# Redesigning a minibinder for a Poribacteria HEAT repeat protein

The target is a HEAT repeat domain-containing protein from Poribacteria bacterium.

Target sequence: MMKSISCILLVCPLSLMGYVEEKQVERLTRDLQDENEDIRWNAVEVLGQIGSVDAVPALIQVLQDENEDVRWNATKALRKIGTPEALKAIEEYQSQQ

Starting binder sequence: ESERERERRRFRERGLTYEERQLIAKLYQEIIKLEAILDLVKELQKAGVSEEAIIAAALFLLA

A model of the two together, with the target as the first chain:
Amino acid sequence: MMKSISCILLVCPLSLMGYVEEKQVERLTRDLQDENEDIRWNAVEVLGQIGSVDAVPALIQVLQDENEDVRWNATKALRKIGTPEALKAIEEYQSQQ
Amino acid sequence: ESERERERRRFRERGLTYEERQLIAKLYQEIIKLEAILDLVKELQKAGVSEEAIIAAALFLLA
């Protein structure tokens, strides 16, 4: 008989990685609204490195950030993720500049 | 204005170089990853998972 978590760890290591990524994305998404622009910039950078599709809607909102470095980094992150939604948002943002 | 003054203005407006900001963001990422792993450890402890299995999971995630 399989033990619950221990057997899952032997069979589905991707479940552990998924849990950790989900928690990272949750924290990073909260940090996108931090009052400190350096924290917002960091969160954008890391979300782009993770490549989380789940972050795309929040990153699109960051294209309206008051800080130009944060906005620029959001375009970089959205391009790195590269979904049709992300790329369309970048085109719309850049047409308005 | 002199070339030095233009560079100082750009530096002040950005603070750090892009590469320096990426390094800081990398450190920030590592802290958040460790935080997430600790959260997983706490959940596994609550579930009654053996300490041996928890250590194995943590070592896998830290690799």

All structures and binding changes here come from a computer model's assessment of each variant, not from measurement.

## A36->D

A36, in the binder's second helix, rests against the target's V20. Does A36->D impair binding?

Yes, predicted binding is severely impaired. The aspartate reaches target K23, hydrogen-bonds to the Q24 backbone and forms a salt bridge with R27, but binder K33, I37 and L61 lose their respective contacts with target Q24, V20 and M17. A charge in this snug spot probably unsettles the surrounding packing. The starting binder remains the parent sequence, on which the next design is built.

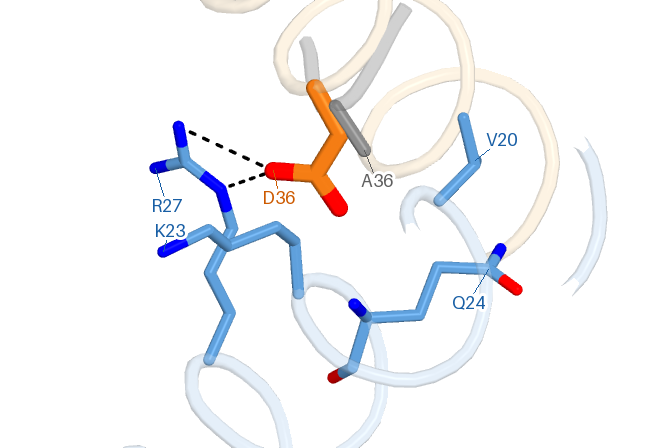
A36->D beside target V20, K23, Q24 and R27, with the old side chain gray, the new one orange and target residues blue. The close-ups each come from a single predicted structure, whose polar contacts are dashed; only those that persist from model to model count as bonds in the text.

## D39->E

Binder D39 hydrogen-bonds to target Y19. Is binding up, down or flat after D39->E?

Flat, by prediction. The longer glutamate gives up that bond and leans on target K23, which suggests the bond is dispensable. The parent sequence keeps D39.

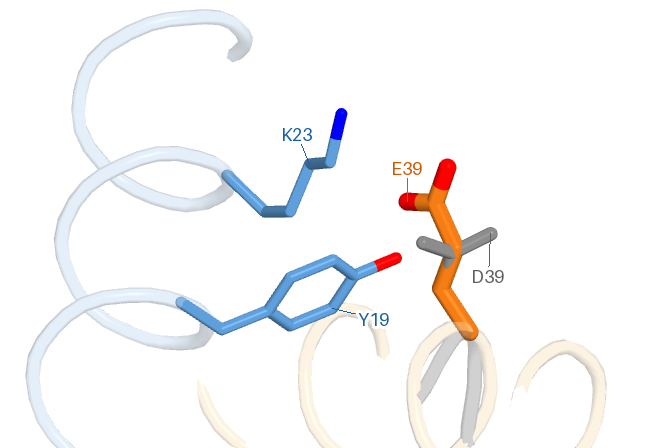
D39->E with target Y19 and K23.

## R21->G

R21, in the binder's second helix, forms salt bridges with target D38 and D69 and touches W41. Does R21->G improve binding?

Yes, predicted binding improves, and G21 joins the parent sequence. Glycine makes no lasting contact, and binder Y18 lets go of target W41, W72 and K76. The binder's first helix engages instead: E3 meets target K76, while R6 pairs with target D69 and lies against W72. Removing the long arginine may make room for that helix to use this surface.

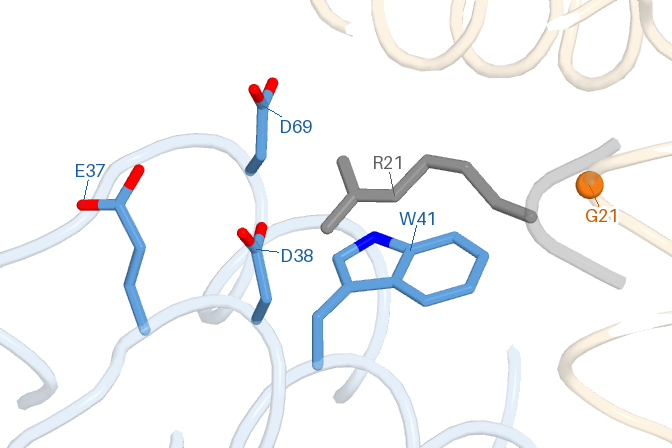
R21->G with target E37, D38, W41 and D69.

## Q29->V and K33->Q

Along the binder's second helix, Q29 touches target V46 and K33 touches target Q24. Do Q29->V and K33->Q impair binding?

No, predicted binding is left intact. Both new residues only graze those partners, and binder E7 loses its contacts with target W41 and K76, along with an unfavorable approach to E45. Close contact at 29 and 33 seems optional. Neither substitution is kept.

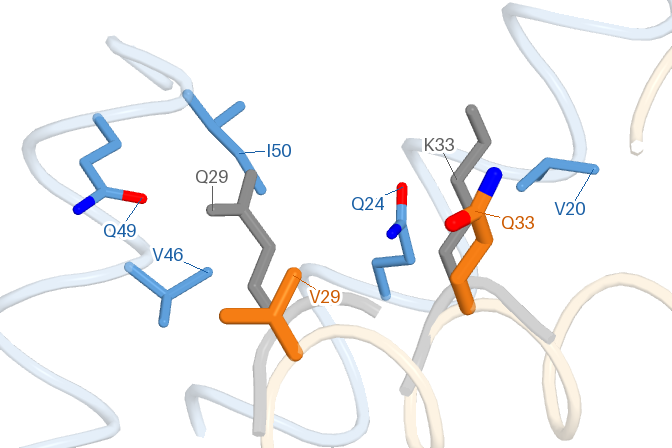
Q29->V and K33->Q with target V20, Q24, V46, Q49 and I50.

## L44->I and L61->W

Binder L44 has no stable target contact, while L61, in the third helix, nestles against target L16, M17 and V20. Do L44->I and L61->W send binding up, send it down or leave it flat?

Down, in the model, so both are dropped. I44 stays unengaged, W61 sits against target L10 and P13, and binder F60 loses target P13 and M17. Tryptophan may be too bulky for the leucine's site, though this design cannot separate the two substitutions.

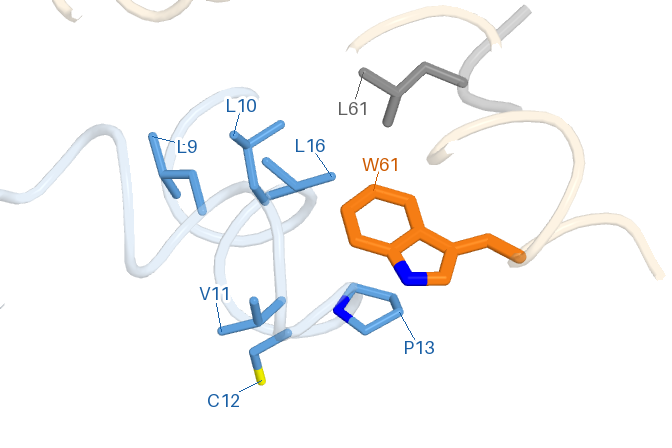
L61->W near target L10, P13 and L16, with the old binder laid onto the new pose.

## K33->R and A57->T

Binder K33 lies against target Q24, and A57, in the binder's third helix, brushes target L16. Do K33->R and A57->T improve binding?

No, the prediction is roughly neutral. Arginine keeps the Q24 contact, threonine meets L16 more fully, and binder A36 picks up target K23. The extra contact brings no evident benefit, and the parent sequence stands.

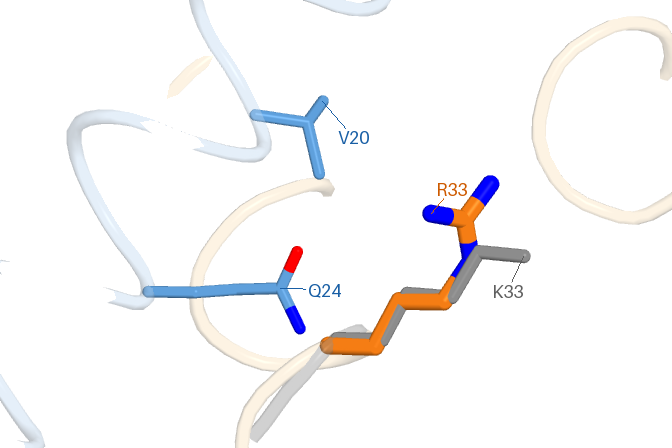
K33->R with target V20 and Q24.

## E3->D and R10->Y

In the binder's first helix, E3 touches target W72 and forms a salt bridge with K76. Binder R10 pairs with target D38 and lies against W41 and D69. Do E3->D and R10->Y impair binding?

No, they improve predicted binding, and both enter the parent sequence. D3 still touches target W72 and K76 but now pairs with R79. Y10 hydrogen-bonds to target D38 and retains W41 and D69. Meanwhile binder E7 loses target W41, and binder R14 loses its bridge to target E37. Tyrosine plausibly suits this site by offering a ring to tryptophan and a hydroxyl to aspartate, but either substitution could carry the gain.

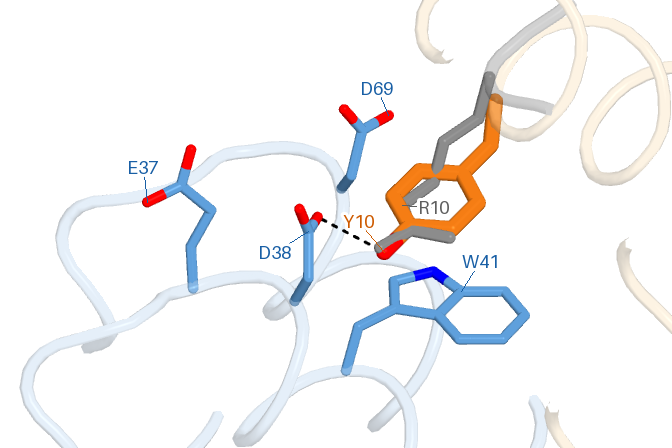
R10->Y with target E37, D38, W41 and D69.

## E7->V and A47->V

Binder E7 touches target W72 and pairs with K76, but sits near the like-charged E45. Binder A47 skims the target's N-terminus. Up, down or flat after E7->V and A47->V?

Predicted binding is flat, and neither is kept. V7 lies against target W41 and W72, while V47 makes no lasting contact. Added hydrophobic contact and relief from repulsion may offset the lost salt bridge.

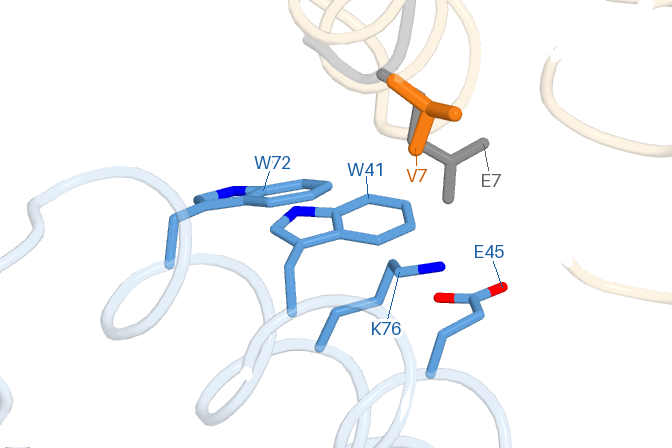
E7->V with target W41, E45, W72 and K76.

## Q29->K and E35->V

Binder Q29 touches target V46, and binder E35 forms a salt bridge with target R27. Do Q29->K and E35->V improve binding?

No, the modelled effect is about neutral, so the parent sequence is unchanged. K29 and V35 touch the same partners. Binder I32 loses target R27, but binder D39 now forms a bridge to it, perhaps standing in for the missing glutamate.

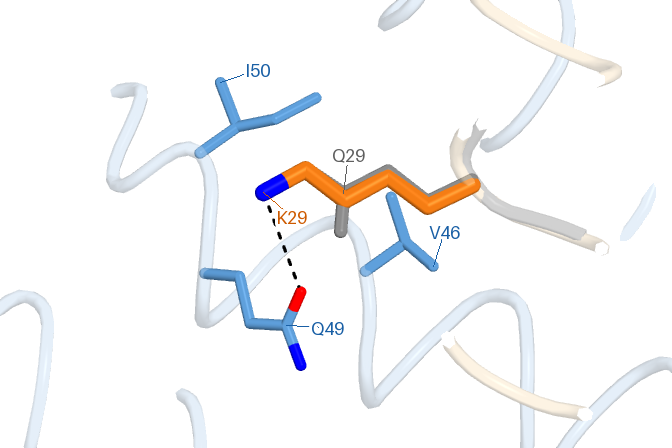
Q29->K with target V46, Q49 and I50.

## A47->V and L61->Y

Binder A47 lightly meets the target's N-terminus, and binder L61 sits on target L16, M17 and V20. Do A47->V and L61->Y impair binding?

Yes, predicted binding is impaired, and both are discarded. V47 grazes target L10. Y61 keeps the leucine's partners and adds hydrogen bonds to the backbone of target P13, L16 and M17, so the contacts alone do not explain the drop. Since A47->V was tolerated in another pairing, suspicion falls on the tyrosine, whose size or buried hydroxyl may be costly.

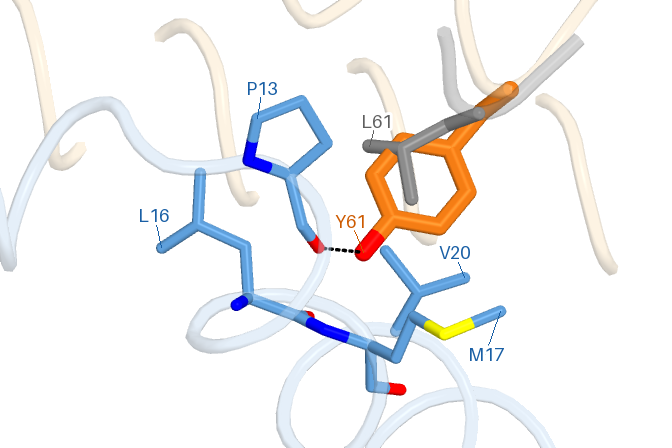
L61->Y with target P13, L16, M17 and V20.

## D3->V and K33->H

Binder D3 touches target W72 and K76 and pairs with R79, while binder K33 meets target Q24. Does binding rise, fall or hold with D3->V and K33->H?

It is predicted to hold. V3 retains only target W72, and H33 still meets target Q24. The salt bridge to R79 therefore looks nonessential. Neither substitution is carried forward.

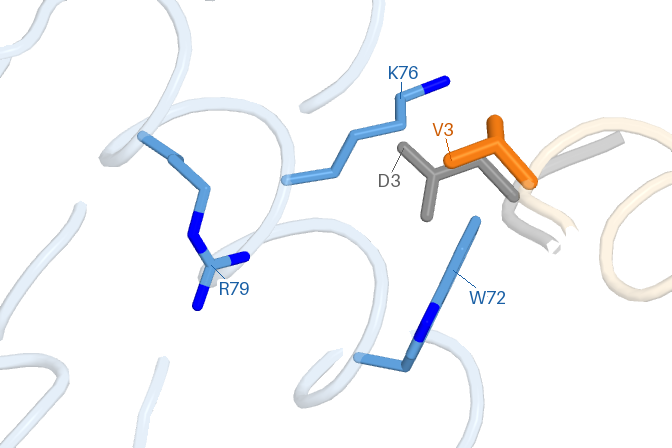
D3->V with target W72, K76 and R79.

## R14->K

R14, in the binder's first helix, forms a salt bridge with target D38. Does R14->K improve binding?

No, computed binding is about the same. Lysine pairs with both E37 and D38 on the target. Either positive side chain seems to serve this acidic patch, and the parent sequence keeps arginine.

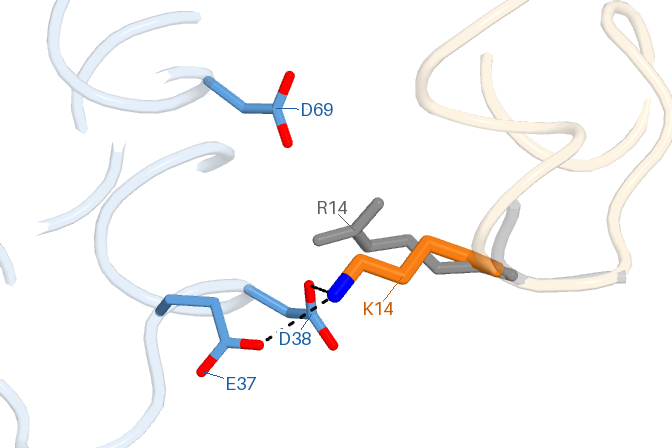
R14->K with target E37, D38 and D69.

## I32->E

I32, midway along the binder's second helix, fits against target Q24, R27 and L28. Does I32->E impair binding?

Yes, predicted binding falls sharply, and I32 stays. Of those target partners, glutamate keeps only L28, and it lands close to the target's negatively charged D31. Lost hydrophobic packing and charge repulsion are the likely causes. New contacts from binder E35 and A36 do not make up the difference.

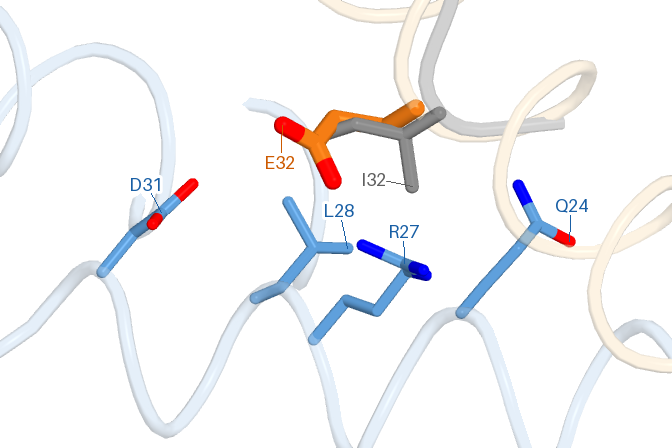
I32->E with target Q24, R27, L28 and D31.

## K33->L and L44->Q

Binder K33 touches target Q24, and in the current parent sequence L44 just reaches target S6. Is binding up, down or flat after K33->L and L44->Q?

Flat, in the prediction. L33 skims target V20 and Q24, and Q44 skims target L16. Both positions appear peripheral enough to tolerate a change in polarity. The parent sequence stays as it is.

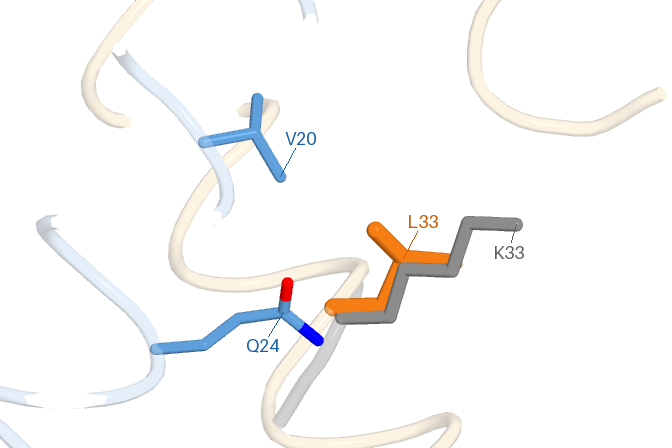
K33->L with target V20 and Q24.

## I37->W

I37, in the binder's second helix, rests on target V20. Does I37->W improve binding?

No, it makes predicted binding worse and is not kept. Tryptophan still touches V20, but binder L61 trades target V20 for P13, and binder F60 loses target M17. The large ring probably crowds the third helix out of its preferred position.

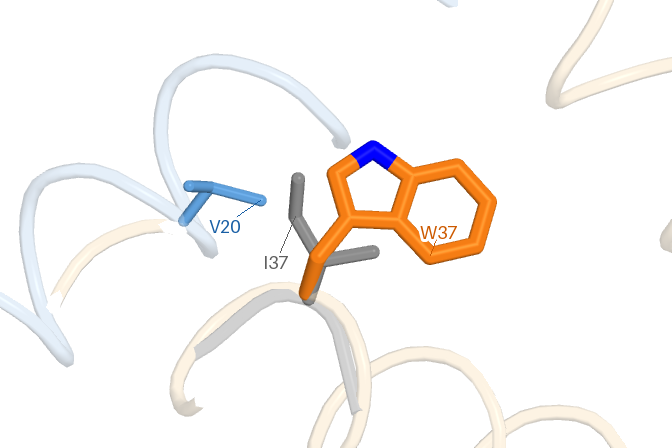
I37->W with target V20.

## Q29->M and I37->M

Binder Q29 and I37 contact target V46 and V20, respectively. Do Q29->M and I37->M impair binding?

No, modelled binding is preserved. M29 keeps the V46 contact, while M37 touches V20 only lightly. Flexible, nonpolar methionine apparently fits at 37 without the crowding suspected for tryptophan. Neither substitution is adopted.

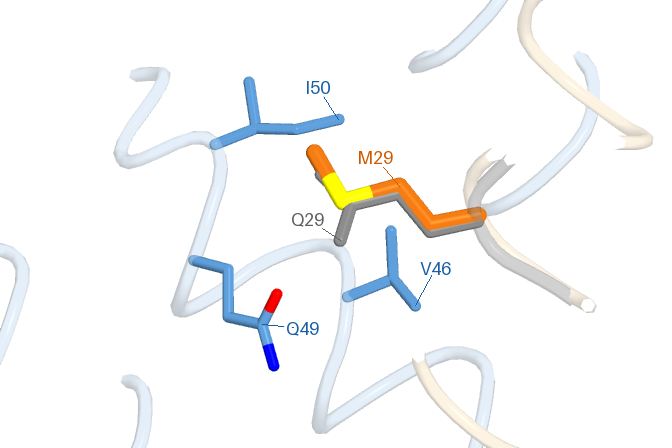
Q29->M with target V46, Q49 and I50.

## A25->V and Q29->A

A25, in the binder's second helix, makes only glancing contact with target N42, E45 and V46. One turn along, Q29 touches target V46. Up, down or flat after A25->V and Q29->A?

Predicted binding is up, and both join the parent sequence. V25 settles against target E45, A29 still reaches target V46, and binder A36 gains target K23. Valine may fill space that alanine left open, while a smaller residue at 29 may let the helix sit more snugly. Their separate contributions are unknown.

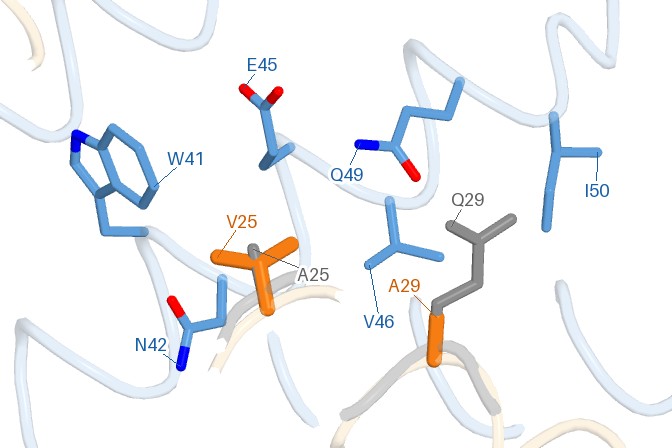
A25->V and Q29->A with target W41, N42, E45, V46, Q49 and I50.

## E35->D and I37->N

Binder E35 pairs with target R27, and binder I37 lies on target V20. Do E35->D and I37->N improve binding?

No, binding is predicted to weaken, so both are dropped. D35 preserves the salt bridge and binder R14 gains one with target D69, but N37 scarcely reaches target V20. Placing a polar amide beside that valine is the likelier cause, although the shorter acid at 35 could contribute.

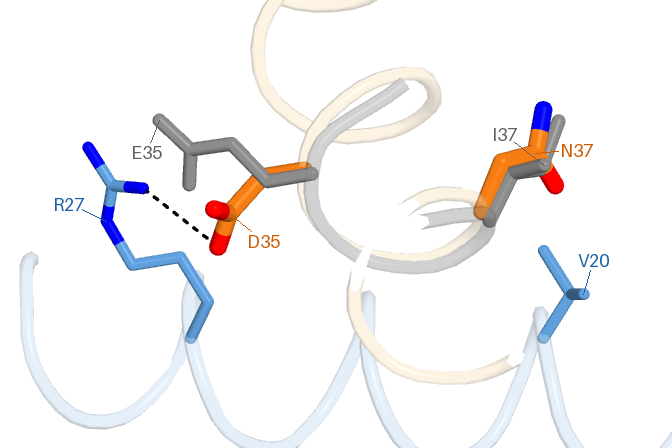
E35->D and I37->N with target V20 and R27.

## A29->V and L61->E

Binder A29 touches target V46, and binder L61 covers target L16, M17 and V20. Do A29->V and L61->E impair binding?

Yes, computed binding is impaired, and neither is kept. V29 retains target V46, but E61 loses target M17, and binder K33 and A36 lose target Q24 and K23, respectively. A charge on this hydrophobic patch is probably unfavorable, though giving up alanine at 29 may also matter.

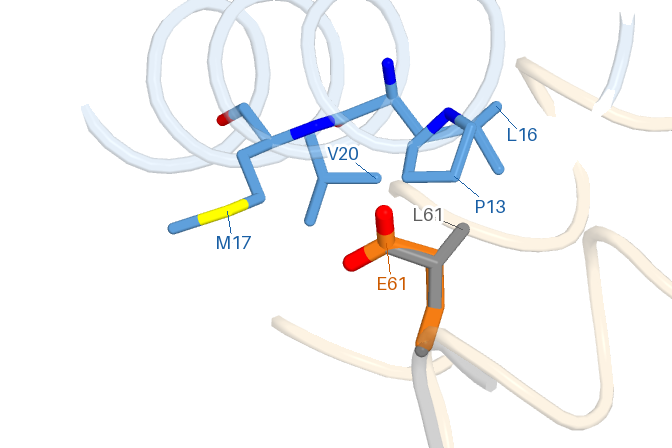
L61->E with target P13, L16, M17 and V20.

## The final sequence: E3->D, R10->Y, R21->G, A25->V and Q29->A

The best design carries these five substitutions. Its predicted binding is far better than the starting binder's, and its interface is modelled with confidence.

Final binder sequence: ESDRERERRYFRERGLTYEEGQLIVKLYAEIIKLEAILDLVKELQKAGVSEEAIIAAALFLLA

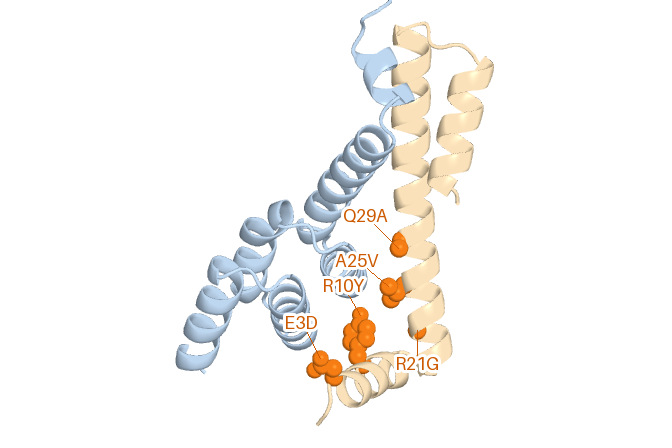
The final complex, with the target pale blue, the binder pale orange and side chains that differ from the start as orange spheres.

## What this target wants from a binder

The predictions favor a nonpolar core along the binder's second helix: isoleucine at 32 against target Q24, R27 and L28, a small alanine at 36, and a medium-sized hydrophobic residue at 37 beside target V20. Binder V25 and A29 are favored as a pair, facing target E45 and V46. Binder Y28 touches target L28, N42, A43 and V46 and hydrogen-bonds to D31, though no design tests it. On the third helix, leucine is the preferred residue of those tried at 61, where it joins F60 on the target's P13, L16, M17 and V20 patch.

Around target W41 and W72, the predictions favor contact from the binder's first helix, which engages once position 21 is glycine. Binder D3 and Y10 are favored together, with positive residues at 6 and 14 facing target E68, D69 and D38. Several salt bridges look replaceable, and binder position 33 accepts varied side chains.

The clearest thing to avoid is an acidic residue at binder position 32 or 36. Designs with a large aromatic at 37 or 61, asparagine at 37 or glutamate at 61 are also predicted to bind worse, even when they gain a hydrogen bond or salt bridge.